Designing a minibinder against a PqqD family protein

This site poses a problem of mixed chemistry. Its strands and helices offer nonpolar side chains and exposed backbone, interspersed with charges of both signs. A binder has to cover the greasy parts while compensating any polar group it takes out of water. The target is a PqqD family protein from Chloroflexota, possibly a single domain of it.

Target sequence: MNETARYVTNPDVSCREEGPDGALLFNPDTNDVLVINITGLLIWQALSAPRTEAQVVAELRQRCHDVPEDAVAQDTHEFVERLLARGFVGIAAGNVES

Starting binder, 71 residues: MTERERRRREREERERKREMAVLKRIIDSIENGIPNPEQYDVSNYPGGFFFASEPQYLRLSKKRYAELAAQ

Folding the sequences together gives this model.
């Protein structure tokens, strides 16, 4: 796990927000569609600027009423890694520890 | 129409067609039981904290498909 990596949305990915139904993401480079619920949309919106996983978890805890405190960090990690693996987000360039 | 506008329109049309094809496969998978492992990761379905349920996938995919078809 790269605790210092900052993730940011891929600008080529389209996001169609559908209110309570969440959002539909399309990556034209991979031909991939991902539908996320309203909680996943919060992560997507948080990653409009570069953020670490810890920053995303902190934002979820502030904005979501019923986060699963015992699972939120692991669930966020799995979600972000899935987004990264499918090209929906990238790792921000910068002074990342190597 | 400028060359810049023509290139943008062509890129948008290719993207539109690609997106419609992907959505069609999702819709067919859900409605007709056609396997789509390349697009549809069962580890993300059913209803993780961040992912949509199958009915949401169907609704949003159909809505987006219809929007693109109307362009």
């Amino acid at each position: 796990m790269n605790e210092t990596a900052r993730y940011v949305t891929n600008p080529d990915v389209s996001c169609r927000e559908e209110g309570p139904d969440g959002a539909l993401l399309f990556n034209p480079d991979t031909n991939d569609v991902l539908v996320i619920n309203i909680t996943g949309l919060l992560i997507w919106q948080a990653l409009s600027a570069p953020r670490t996983e810890a920053q995303v978890v902190a934002e979820l805890r502030q904005r979501c009423h019923d986060v699963p405190e015992d699972a939120v960090a692991q669930d966020t990690h799995e979600f972000v890694e899935r987004l990264l693996a499918r090209g929906f987000v990238g790792i921000a360039a910068g002074n990342v520890e190597s | 129409m400028t060359e810049r506008e023509r290139r943008r329109r062509e890129r948008e049309e290719r993207e539109r067609k690609r997106e419609m094809a992907v959505l069609k496969r999702i819709i067919d998978s859900i409605e007709n039981g056609i396997p789509n492992p390349e697009q549809y990761d069962v580890s993300n379905y059913p209803g993780g904290f961040f992912f949509a349920s199958e009915p949401q996938y169907l609704r949003l995919s159909k809505k987006r498909y219809a929007e693109l078809a109307a362009q």

Every structure and binding outcome here comes from computation, and none has been measured. Each trial changes the binder and is compared with the working design, the best one so far.

Trial 1. Binder Glu19, in the first helix, rests against target Phe26. Should I prioritize Glu19Asp when choosing which binders to make? Prediction: No, deprioritize it; binding falls sharply. Asp19 still meets Phe26, but binder Glu15 loses target Phe26 and Pro28, and binder Leu23 trades target Val33 for Phe26. The charge is unchanged, so the shorter side chain probably alters how the helix sits.

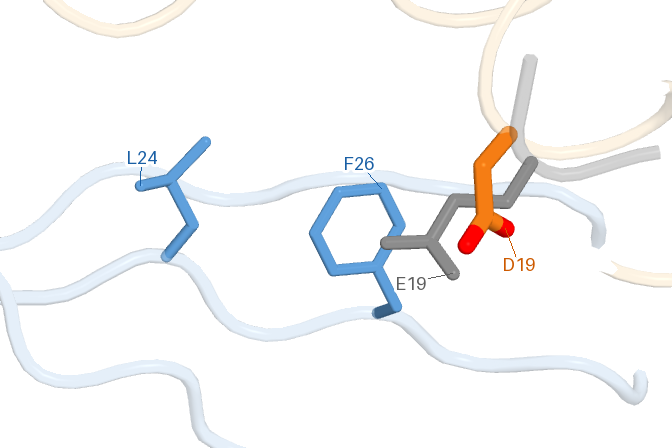
Glu19Asp beside target Leu24 and Phe26, with the old side chain gray, the new one orange and target residues blue. Throughout, dashed lines are the polar contacts of just the one model drawn; the text goes by what most predictions agree on, which may be fewer bonds.

Trial 2. Binder Tyr57, in the second helix, covers target Leu34 and Val35 and hydrogen-bonds to the Val35 backbone. Is binding diminished in the Tyr57Asn variant? Prediction: No, it is about the same, and the working design stands. Asn57 retains only the side-on contact with Val35, suggesting that the ring and its hydrogen bond are dispensable.

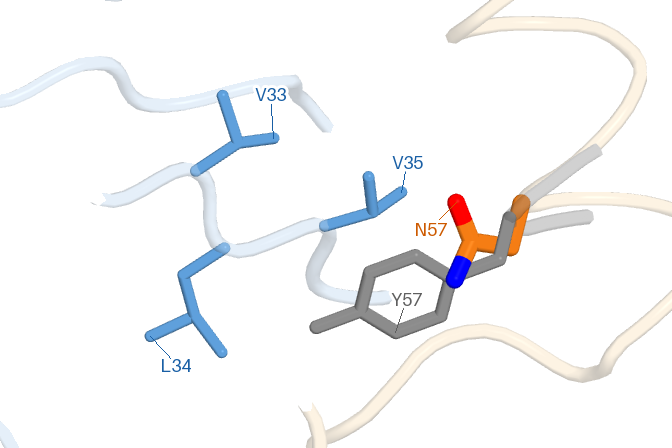
Tyr57Asn with target Val33, Leu34 and Val35.

Trial 3. Binder Phe51, in the loop between the helices, touches target Leu34 and Phe79, and its backbone bonds to Asn37. Binder Glu67 lies near the like-charged target Glu18. Phe51Leu/Glu67Ile: keep or toss, binding-wise? Prediction: Either; binding is essentially unaffected, so the pair is left behind. Leu51 preserves those contacts, apparently standing in for the ring, while Ile67 has no lasting partner. Removing the like charge brings no evident gain in this pair.

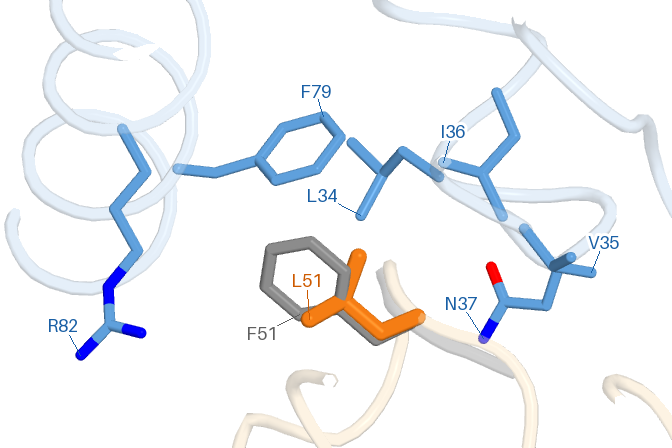
Phe51Leu with target Leu34, Val35, Ile36, Asn37, Phe79 and Arg82.

Trial 4. Binder Arg18 touches target Asn31, and binder Arg64 lies against target Leu24 and the similarly positive Arg16. Relative to the working design, would Arg18Leu/Arg64Glu raise or lower binding? Prediction: Neither, most likely, and the pair is not adopted. Leu18 only grazes Asn31, while Glu64 keeps Leu24 and forms a salt bridge with Arg16. Water may screen this charge pair enough to make it worth little.

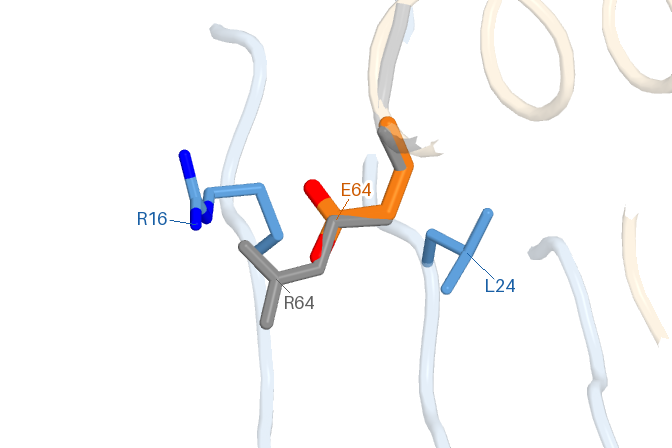
Arg64Glu with target Arg16 and Leu24.

Trial 5. Binder Glu19 contacts target Phe26, and binder Tyr57 contacts target Leu34 and Val35. Should I prioritize Glu19Asp/Tyr57Val? Prediction: No; binding falls. Asp19 stays on Phe26 and Val57 keeps only Val35. Binder Glu15 again loses its contacts, and binder Ala52 loses its backbone hydrogen bond to Val35. Trial 1 makes Asp19 the likely culprit, though the smaller drop here is unexplained.

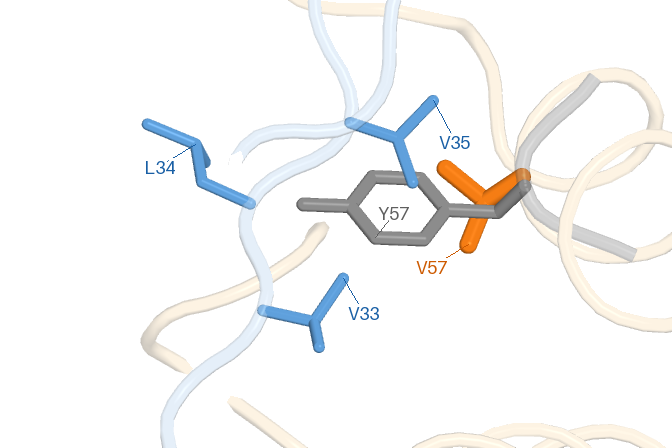
Tyr57Val with target Val33, Leu34 and Val35.

Trial 6. Binder Leu23, in the first helix, sits on target Val33, while binder Asn44, in the loop, has no regular partner. Is binding diminished in Leu23Arg/Asn44His? Prediction: Yes, greatly. The model cannot place this binder reliably, so there are no new contacts to read. Pressing a charge against nonpolar Val33 is a plausible cause, but neither change is tested alone.

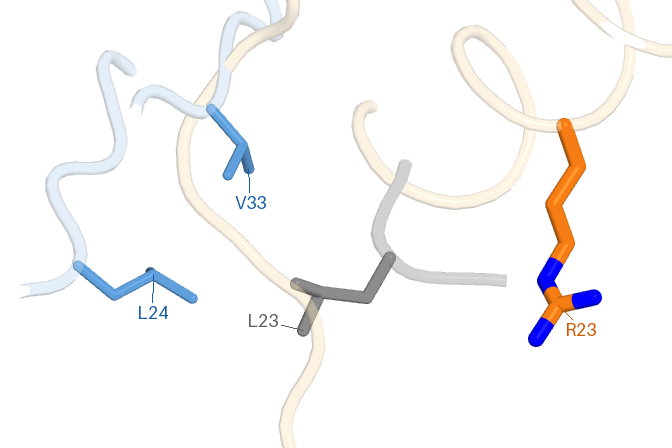
Leu23Arg, laid onto the earlier design's pose, with target Leu24 and Val33.

Trial 7. Binder Ala52 touches target Val35 and pairs with it backbone to backbone. Binder Arg59 forms a salt bridge with target Asp21. Ala52Glu/Arg59Gly: keep or toss? Prediction: Toss; binding worsens. The binder shifts, and Glu52 meets target Leu34 and Phe79 and bridges to Arg82, giving up the Val35 pairing. Gly59 loses Asp21 and may also loosen its helix. Either change could be responsible.

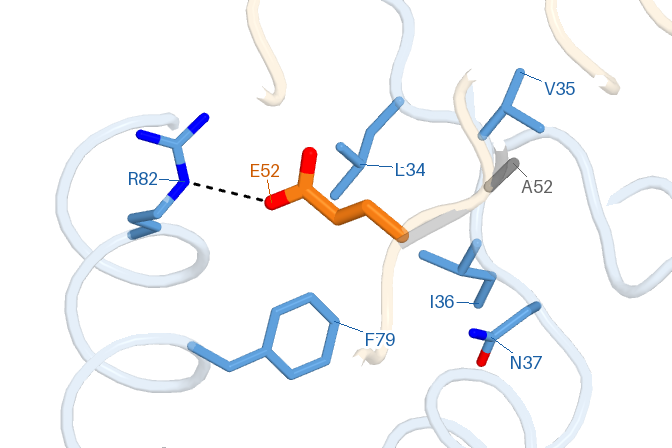
Ala52Glu with target Leu34, Val35, Ile36, Asn37, Phe79 and Arg82.

Trial 8. Binder Glu15, in the first helix, leans on target Phe26 and Pro28. Would Glu15Ile be expected to raise or lower binding? Prediction: Raise it, most likely, and this becomes the working design. Ile15 touches only Pro28. A hydrocarbon side chain probably suits the proline ring better than a carboxylate, which is costly to shield from water, so the kind of contact seems to matter more than its extent.

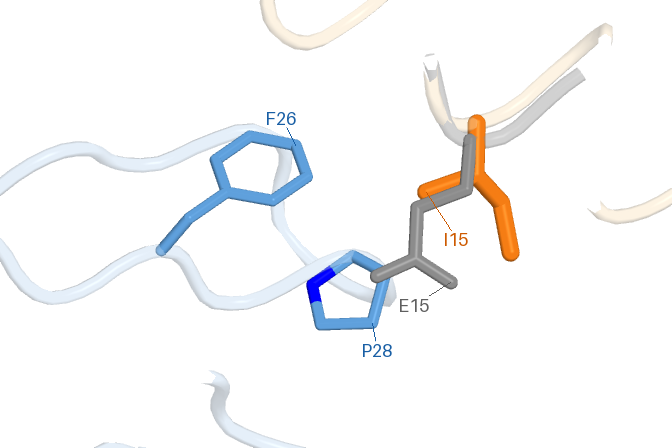
Glu15Ile with target Phe26 and Pro28.

Trial 9. Binder Gln56 brushes target Pro20, Asp21, Val35 and Asn37, and binder Lys63 lies along target Glu18 in a salt bridge. Should I prioritize Gln56Ile/Lys63Arg? Prediction: No particular reason; binding is about unchanged, and the working design stays. Ile56 settles against Asp21 and Arg63 maintains the bridge, while binder Leu60 loses target Ala23. The small gains and losses may cancel.

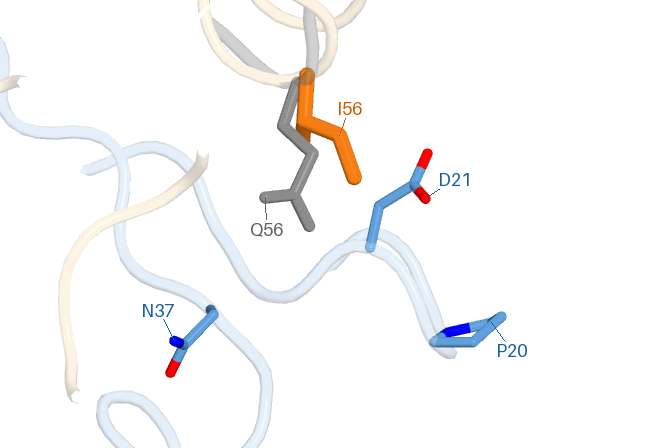
Gln56Ile with target Pro20, Asp21 and Asn37.

Trial 10. Binder Arg18 rests on target Asn31. Is binding diminished in Arg18Met? Prediction: No, it is undiminished, but no better, so Arg18 remains. Met18 makes the same contact without a charge. Together with Leu18 in trial 4, this suggests that the position asks for little.

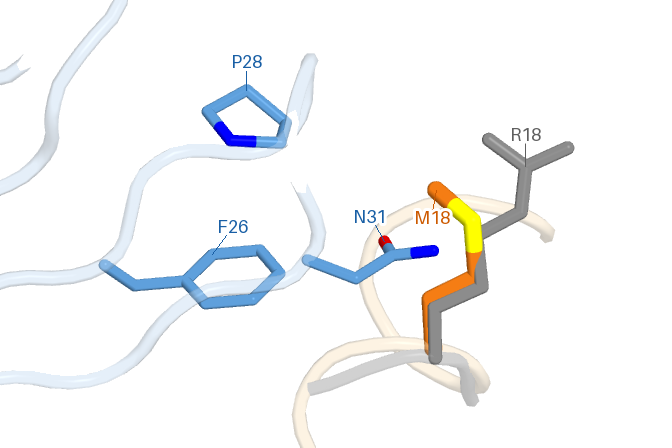
Arg18Met with target Phe26, Pro28 and Asn31.

Trial 11. Binder Arg11, in the first helix, has no persistent contact with the target. Arg11Lys: keep or toss? Prediction: Either; binding hardly moves, and the change is not carried forward. Lys11 is equally unengaged, as one might expect when swapping positive residues away from the interface.

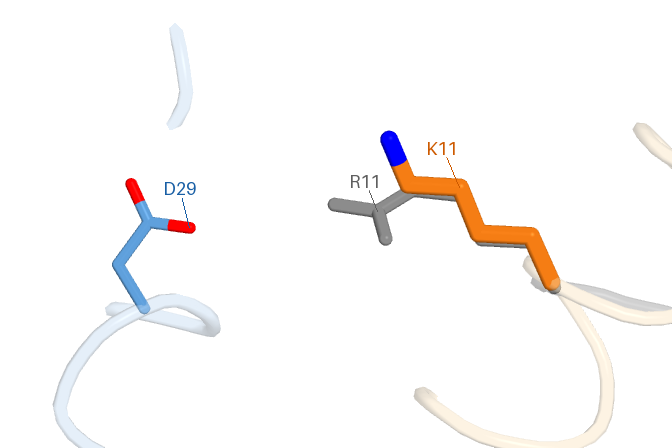
Arg11Lys with target Asp29.

Trial 12. Binder Phe49 touches target Thr39, Val67 and Pro68. Binder Phe50 nestles among target Thr39, Gly40, Ile43, Leu60, Asp75, Thr76 and Phe79. Both hydrogen-bond through their backbones to target Asn37. Would Phe49Leu/Phe50Met raise or lower binding? Prediction: Neither, most likely, so both rings stay. Leu49 touches Pro68 and Asp75, adding a backbone bond to the latter, and Met50 fills the pocket short of Leu60 and Thr76. Both Asn37 bonds survive, which may explain the tolerance.

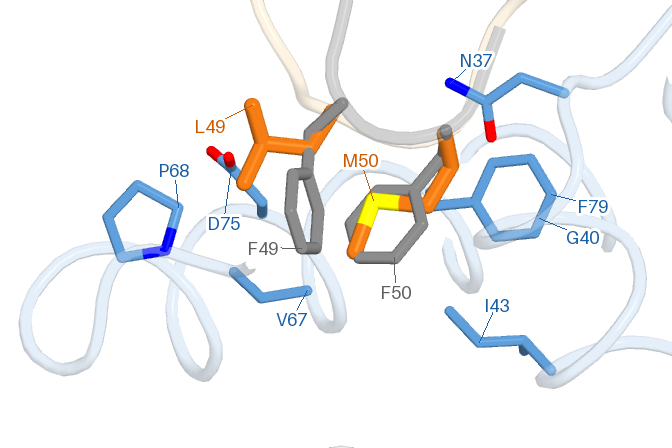
Phe49Leu/Phe50Met with target Asn37, Gly40, Ile43, Val67, Pro68, Asp75 and Phe79.

Trial 13. Binder Gln39, in the loop, has no steady partner in the working design. Binder Phe49 touches target Thr39, Val67 and Pro68 and bonds to Asn37. Should I prioritize Gln39Ala/Phe49Pro? Prediction: Yes, prioritize it; binding rises, and both changes join Ile15 in the working design. Ala39 makes no lasting contact, Pro49 keeps just the backbone bond, and binder Phe50 loses target Thr76. These contacts do not explain the gain. Proline may stiffen the loop in a useful shape, but the credit belongs to the pair.

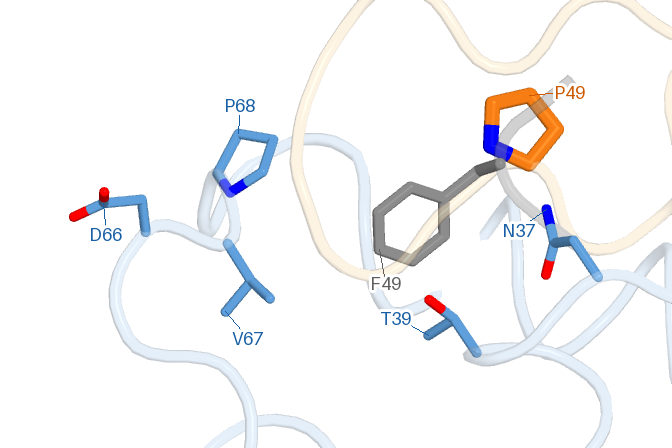
Phe49Pro with target Asn37, Thr39, Asp66, Val67 and Pro68.

Trial 14. Binder Ile15 touches target Pro28, and binder Phe50 occupies the pocket between target Ile43 and Phe79. Is binding diminished in Ile15Glu/Phe50Tyr? Prediction: Yes, diminished. Glu15 regains target Phe26, and Tyr50 hydrogen-bonds to target Thr76 but loses target Leu60. Undoing the change from trial 8 could account for the drop, leaving the effect of the tyrosine uncertain.

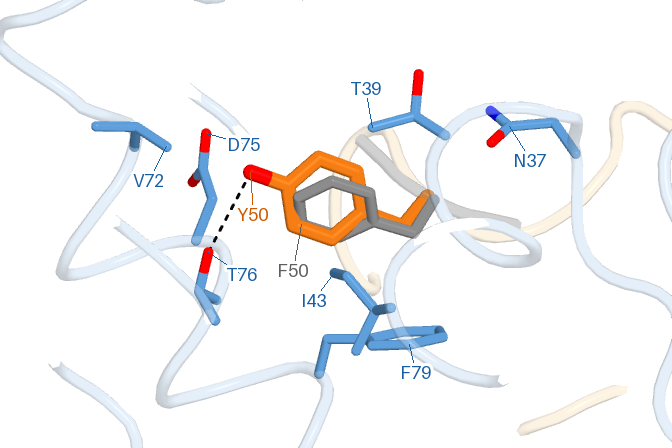
Phe50Tyr with target Asn37, Thr39, Ile43, Val72, Asp75, Thr76 and Phe79.

Trial 15. Binder Phe50 fills its pocket, and binder Phe51 now lies against target Leu34, Phe79 and Arg82. Both backbones bond to target Asn37. Phe50Gly/Phe51Glu: keep or toss? Prediction: Toss; binding worsens greatly. Gly50 holds Asn37 by backbone alone, and Glu51 keeps only Leu34. Binder Pro49 picks up target Thr39 and Ile43, but neither changed residue covers Phe79. The loop has probably lost too much nonpolar contact.

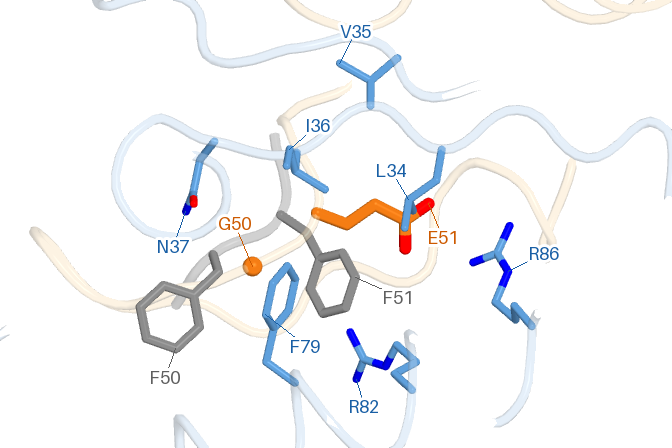
Phe50Gly/Phe51Glu with target Leu34, Val35, Ile36, Asn37, Phe79, Arg82 and Arg86.

Trial 16. Binder Phe50 reaches target Thr39, Gly40, Ile43, Leu60, Asp75 and Phe79, and pairs with the Asn37 backbone. Would Phe50Gly alone raise or lower binding? Prediction: Neither, most likely, and Phe50 is retained. Gly50 gives up the pocket but keeps the pairing, and binder Gly47 gains a backbone bond to Asn37. Binder Phe51 loses target Leu34 yet still covers Phe79. That ring and the backbone bonds may be enough to hold the loop.

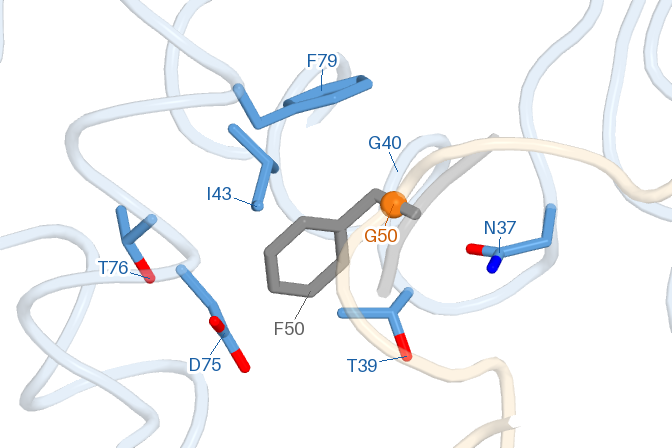
Phe50Gly with target Asn37, Thr39, Gly40, Ile43, Asp75, Thr76 and Phe79.

Trial 17. Binder Ser61, in the second helix, just skims target Leu24. Should I prioritize Ser61Ala? Prediction: No, deprioritize it; binding falls. Ala61 skims Leu24 in the same way, and alanine usually suits a helix. The contacts offer no explanation for the loss.

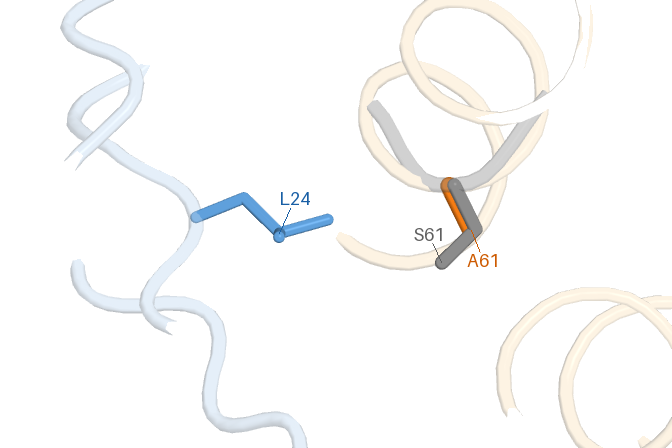
Ser61Ala with target Leu24.

Trial 18. Binder Phe50 sits in its pocket, and binder Gln56 lightly touches target Pro20, Asp21 and Val35. Is binding diminished in Phe50Leu/Gln56Asp? Prediction: Yes, diminished. Leu50 keeps the pocket contacts except target Leu60, and Asp56 only grazes Val35. Binder Phe51 loses its bond to target Asn37, and binder Leu60 loses target Ala23. Since position 50 tolerates even glycine, suspicion falls on an acid placed near Asp21, though Asp56 is not tested alone.

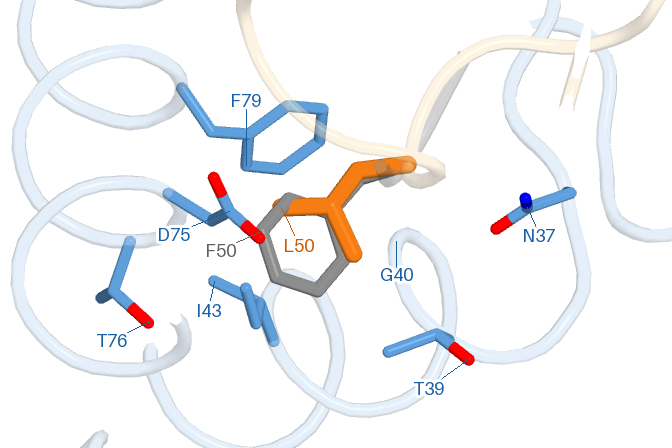
Phe50Leu with target Asn37, Thr39, Gly40, Ile43, Asp75, Thr76 and Phe79.

Trial 19. Binder Phe51 touches target Leu34, Phe79 and Arg82 and bonds to Asn37. Phe51Glu alone: keep or toss? Prediction: Either; binding is about the same, and Phe51 stays. Glu51 keeps Leu34 and the backbone bond, while binder Phe50 extends to target Thr76. Read with trials 15 and 16, this suggests that the two rings back each other up: either can go, but losing both is costly.

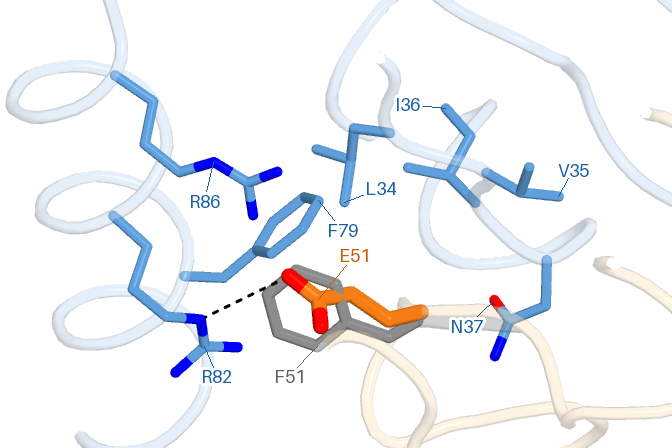
Phe51Glu with target Leu34, Val35, Ile36, Asn37, Phe79, Arg82 and Arg86.

The best design overall comes from trial 13 and carries Glu15Ile/Gln39Ala/Phe49Pro. It is predicted to bind far better than the starting binder, and its interface is modelled with confidence.

Final sequence: MTERERRRREREERIRKREMAVLKRIIDSIENGIPNPEAYDVSNYPGGPFFASEPQYLRLSKKRYAELAAQ

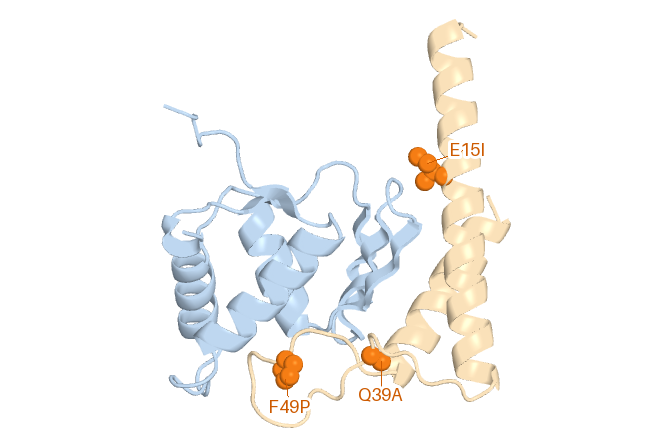
The whole final complex, with the target pale blue, the binder pale orange and the side chains that differ from the start as orange spheres.

What does this target want from a binder? The predictions favor a loop whose backbone, at binder positions 49 to 52, hydrogen-bonds to target Asn37 and Val35. They favor a large nonpolar side chain on target Phe79 from at least one of binder positions 50 and 51, a small alanine at 52, and Pro49 together with Ala39.

On the binder's first helix, they favor nonpolar isoleucine at 15 against target Pro28, glutamate rather than aspartate at 19 against target Phe26 and, less certainly, leucine at 23 against target Val33. On the second, they favor keeping Ser61. Binder Leu60 lies across the target's strands in the model, but its importance is untested. Binder positions 11, 18, 57, 63, 64 and 67 appear more forgiving, and the added salt bridges bring no predicted gain in the combinations tried.

The predictions argue against shortening Glu19, replacing Ser61 with alanine or stripping both loop rings down to glycine and glutamate. They also caution against Leu23Arg/Asn44His, Ala52Glu/Arg59Gly and Phe50Leu/Gln56Asp, though the blame within each pair remains unsettled.